The target is an MmcQ-like protein. Its binding site is mostly helical, with neighboring loops, and mixes acidic side chains with hydrophobic patches.

Target sequence: MDPDTVLRLAHEQAMQYPSVVVDHPFGPEYAVYKVRGKMFMMQYELRGVPSINLKIDPLDGEVLRDAYAEIAPGYHMSKKHWITVAGRGDPGEQGETSEQGETESNFDADLLHDLVLESYCLVVAKLPVRDRPVDPMTFGGRNQD

Starting minibinder, 87 residues: MKRTSLGQVRLMLRLRDLFYVLVKKAESEEEKQKYFKMMVKSMSKKLPDEYAEELKREAKKNGAIDETFELAEKHIKKFREELKKLQ

Here is the predicted structure of the unmutated complex.
Amino acid sequence: MDPDTVLRLAHEQAMQYPSVVVDHPFGPEYAVYKVRGKMFMMQYELRGVPSINLKIDPLDGEVLRDAYAEIAPGYHMSKKHWITVAGRGDPGEQGETSEQGETESNFDADLLHDLVLESYCLVVAKLPVRDRPVDPMTFGGRNQD
Amino acid sequence: MKRTSLGQVRLMLRLRDLFYVLVKKAESEEEKQKYFKMMVKSMSKKLPDEYAEELKREAKKNGAIDETFELAEKHIKKFREELKKLQ
């Protein structure tokens, strides 16, 4: 999945969630997505590569970073609780080798969707109950509220 | 109680599978046990208490790694069906 597609799909998903506001507190290069004033995603360029930061459980973040080249420790944030996601190349530009008989790491749109939703729900779960726009136990995305 | 969403349940299945790959690729028994324990801990933090306790009991049995991964998958799928009823 190419870098610009990662940001576009993540943006499209996040904007379907209740009470999401986007602002630029650090200037136009940093789009900060908030729910009730709390950040759950940031979009920016890291060394010229379009990138997003998402909140994650530390154990989940560790295995995801080991499994996907697209996933790194959070830049500018607590590396324990945040990951940085960046797309890799043009899907039509295959590397020299796909490893024999085994699949390369398949970072796909479903994983990206689930990571964005997870970050939103983790942040919502930290809000006072009366401030929560959704129940983070049952919210599955746009379709239910 | 533990915070879980329907989106988290789908991520749990992918995480379970990733841990299994790491267990199968492990070059030492120490590394294998590390990833196995991480899987049990990660799933137990998210599953309902009854499912988490059952998973931990299975994990304590000798040579039960594959069975524990199968039980985790079963529990995650059952939990997904329960969450769908709550909508």

All structures and binding effects described here were computed, not measured. Each round mutated the baseline, meaning the best design so far.

## Round 1: F19I, L86V, Q87K

Binder F19, in helix 1, packed against target V63, while L86 and Q87 at the binder's C-terminus made little or no contact. This variant was a weaker predicted binder than the baseline. I19 still reached V63, but binder Q8 lost its hydrogen bond to target E118. No single mutation could be blamed.

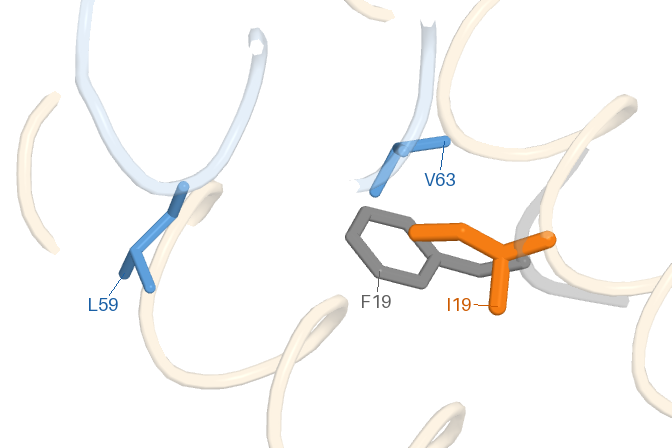
F19I near target L59 and V63, with the old side chain gray, the new one orange and target residues blue. Dashes in these pictures mark polar contacts in a single prediction; the text counts only contacts that most of the models share.

## Round 2: R14A

In helix 1, binder R14 formed a salt bridge with target D108 and rested on L111. For R14A, predicted binding was much lower. The variant could not be placed reliably, perhaps because alanine offered neither reach nor a polar group.

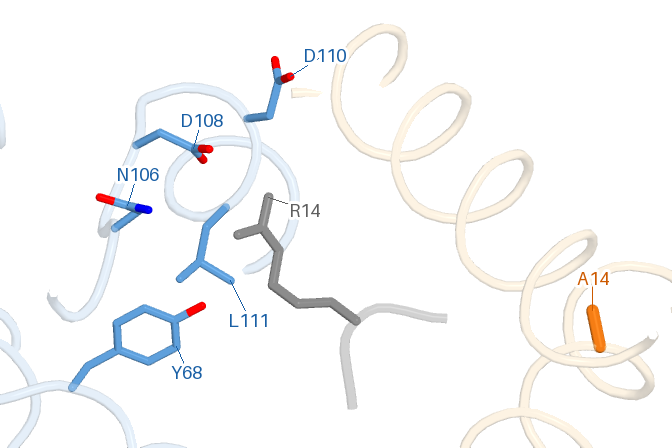
R14A laid onto the baseline pose, near target Y68, D108 and L111.

## Round 3: F79L

Binder F79, in helix 4, had no lasting contact with the target. With leucine there, predicted binding got much better, and F79L was carried forward. L79 made no steady contact either, so the interface did not explain the gain.

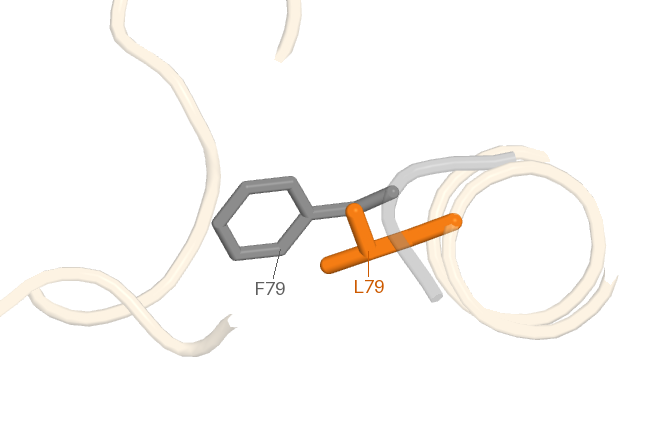
F79L, with no target residue close enough to draw.

## Round 4: R10H, K46R

Binder R10, in helix 1, formed salt bridges with target D110 and D114, and binder K46, in helix 2, with target D60. The double mutant greatly underperformed the baseline in predicted binding. R46 paired with target D60 and E118, but H10 only grazed D114. The lost bridges at position 10 were the likelier cause, though neither mutation was isolated.

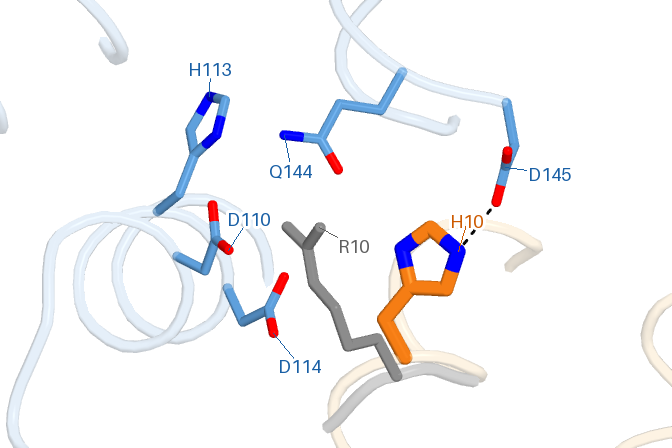
R10H near target D110, H113 and D114.

## Round 5: L11D

Binder L11, in helix 1, lay against target E118. The mutant was predicted to bind far more weakly. D11 put a negative charge near target D60, D114 and E118, suggesting repulsion where leucine had packed comfortably.

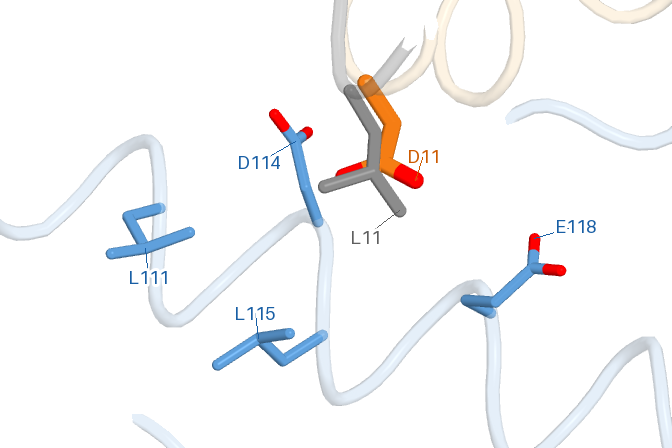
L11D near target L111, D114, L115 and E118.

## Round 6: K46H

This mutation replaced the binder lysine paired with target D60. The variant was a much weaker predicted binder. H46 hydrogen-bonded to D60 and touched target D57, but the salt bridge vanished and the pose shifted. Shorter and mostly neutral, histidine probably complemented these acids poorly.

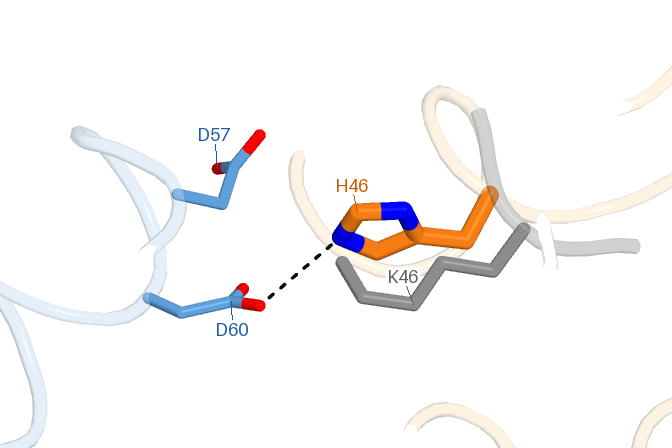
K46H beside target D57 and D60.

## Round 7: R10Y

Binder R10 bridged target D110 and D114. For R10Y, computed binding was far lower. Y10 merely brushed D114, and the binder shifted, losing N-terminal bonds to target E118 and M137. An uncharged ring apparently could not replace arginine's ion pairs.

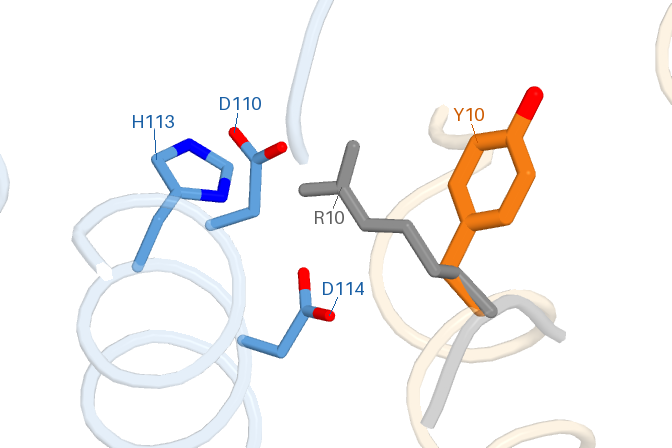
R10Y near target D110, H113 and D114.

## Round 8: Q8I, F19V, K46H

Binder Q8, in helix 1, hydrogen-bonded to the backbone of target P136, while F19 and K46 met target V63 and D60, respectively. With all three mutated, predicted binding got much worse. I8 packed against target E118, V19 kept V63, and H46 again traded a salt bridge for a hydrogen bond. K46H, already costly alone, may have been enough.

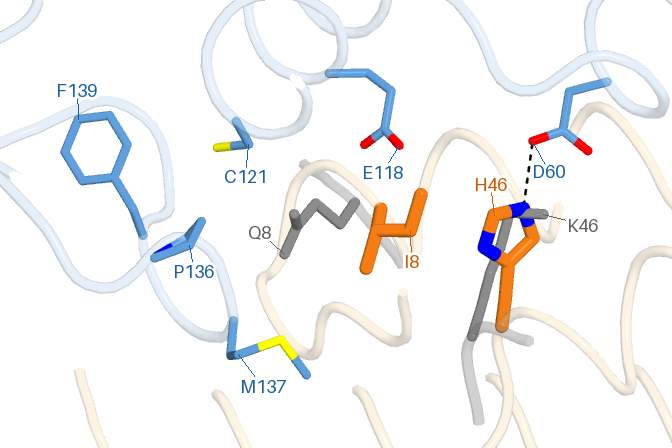
Q8I and K46H with target D60, E118 and P136.

## Round 9: T4H, R14H, L18A

In the binder's N-terminal loop, T4 bonded to the backbone of target M137. In helix 1, R14 engaged target Y68, D108 and L111, and L18 touched target A67. This variant roughly matched the baseline in predicted binding and was not kept.

H4 retained the bond between backbones, while A18 made only glancing contact. H14 stayed on L111 and hydrogen-bonded to target D114, suggesting that another polar residue could serve here, at least in this combination.

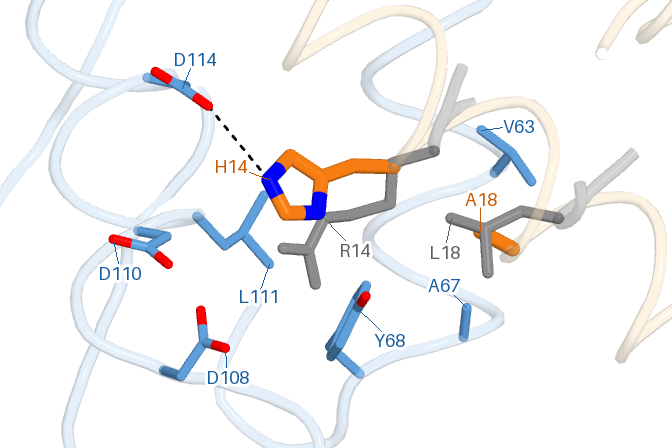
R14H and L18A near target A67, D108, L111 and D114.

## Round 10: R10K

Lysine replaced the binder arginine spanning target D110 and D114. This design was predicted to bind more weakly. K10 held only D114, and the pose moved. Charge alone seemed insufficient, since arginine's broad guanidinium group can engage neighboring acids more readily than lysine's amine.

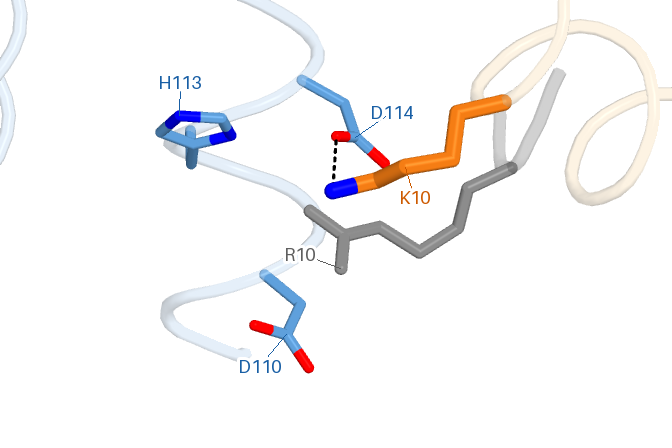
R10K near target D110, H113 and D114.

## Round 11: S42E

Binder S42, in helix 2, hydrogen-bonded to target D60. The S42E variant was a weaker predicted binder. E42 touched target L59 but brought its carboxylate near D57 and D60, probably exchanging a favorable bond for repulsion.

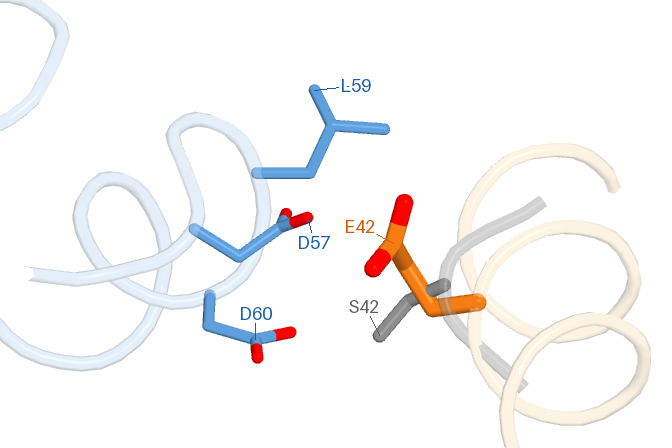
S42E beside target D57, L59 and D60.

## Round 12: L15F, L18F

In helix 1, binder L15 packed against target D60 and L64, and binder L18 against target A67. For this pair, predicted binding was much lower. Both rings added contact with target V63, but the pose shifted and binder R3 lost its salt bridge to target E118. Their combined bulk may have displaced the helix.

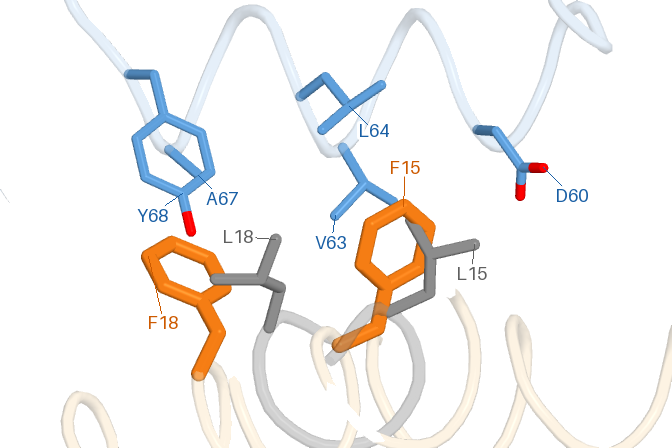
L15F and L18F near target D60, V63, L64 and A67.

## Round 13: K2G

Binder K2, in the N-terminal loop, only skimmed target M137. With glycine, predicted binding stayed about where it was, and the baseline stood. G2 was equally peripheral, suggesting that the lysine contributed little.

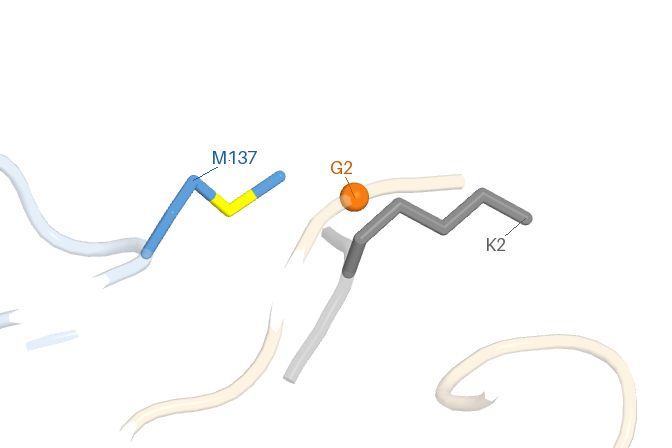
K2G beside target M137.

## Round 14: L15Y

Binder L15, resting on target D60 and L64, was now mutated alone. The variant underperformed the baseline in predicted binding. Y15 kept both contacts, but salt bridges to target D110 and E62 disappeared elsewhere. The larger ring may have disturbed the binder's seating.

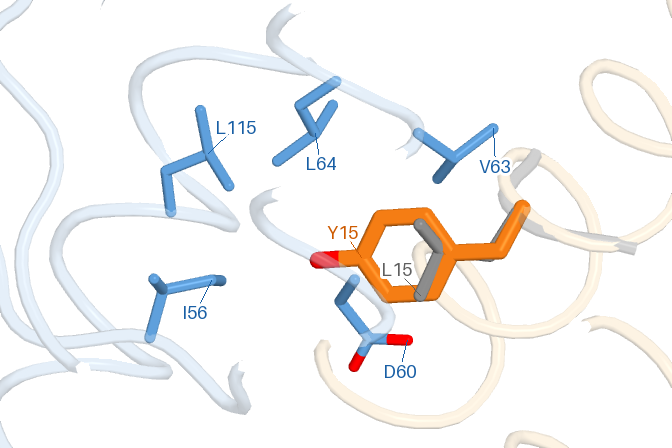
L15Y near target D60, V63, L64 and L115.

## Round 15: R14L

Binder R14 bonded to target Y68 and D108 while lying on L111. The leucine mutant was predicted to bind far more weakly, and no reliable bound structure emerged. Alongside the alanine and histidine results, this suggested that position 14 needed a side chain capable of hydrogen bonding.

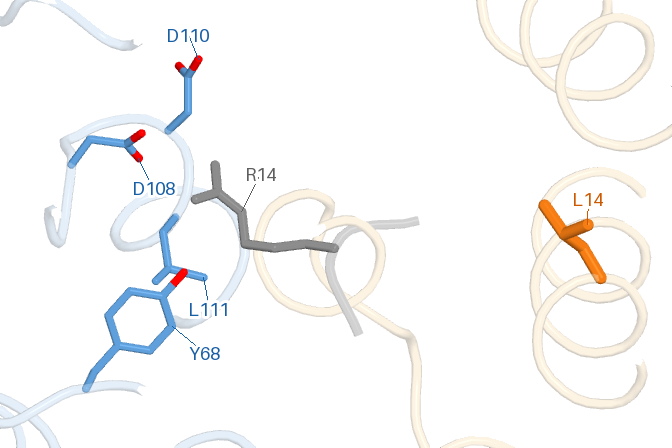
R14L laid onto the baseline pose, near target Y68, D108 and L111.

## Round 16: G7P, L18A

Early in helix 1, binder G7 scarcely reached target D114 and L117; farther along, binder L18 touched target A67. This variant was a stronger predicted binder and became the baseline. P7 packed against target L117 and G140, while A18 made little contact. Proline may have filled space and stiffened the helix's start, though it was never tested alone.

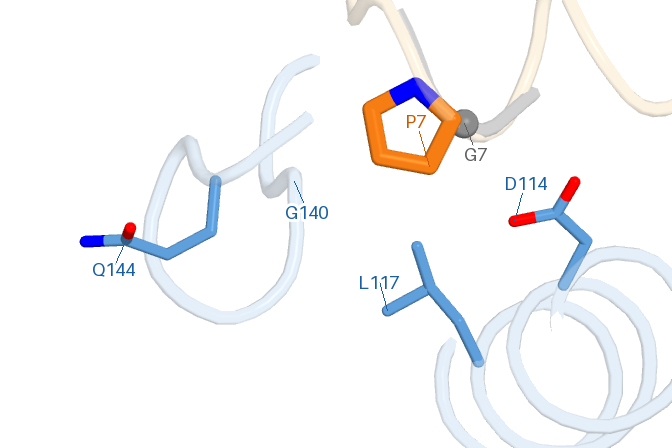
G7P near target D114, L117 and G140.

## Round 17: T4R, R16I, V21Y

Binder T4 bonded to the backbone of target M137, while R16 and V21 in binder helix 1 had no stable target partners. For this trio, predicted binding was higher, and all three were kept. R4 preserved the bond between backbones, I16 stayed out of contact, and Y21 just grazed target A67. These contacts left the gain unexplained.

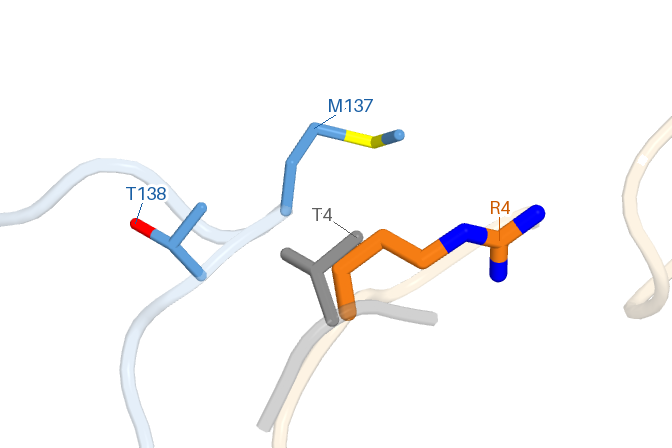
T4R beside target M137 and T138.

## The final design and its lessons

The best design combined T4R, G7P, R16I, L18A, V21Y and F79L, and was predicted to bind far better than the start.

Final sequence: MKRRSLPQVRLMLRLIDAFYYLVKKAESEEEKQKYFKMMVKSMSKKLPDEYAEELKREAKKNGAIDETFELAEKHIKKLREELKKLQ

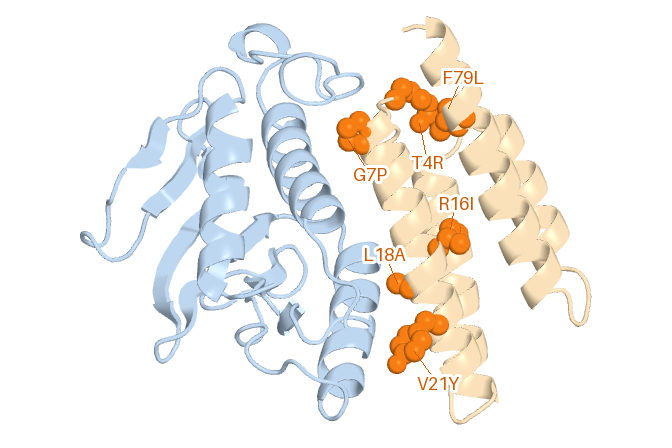
The final complex, with the target pale blue, the binder pale orange and mutated side chains as orange spheres.

The predictions favored a binder that met this target's acids with positive or polar groups. Arginine served best at binder position 10, spanning target D110 and D114. Position 14 suited a hydrogen-bonding side chain, with arginine reaching target Y68, N106 and D108. Binder S42 and a positive residue at 46 complemented target D60, while binder R3, K34 and K45 added salt bridges that were not tested by mutation.

For packing, the predictions favored binder leucines at 11 and 15 and, alongside A18, proline at 7, with F19 retained against target V63. They disfavored acids at 11 or 42, aromatic bulk at 15, alanine or leucine at 14, histidine at 46, and every replacement tried at 10. Positions outside the interface also deserved attention, since F79L brought a large predicted gain without steadily touching the target.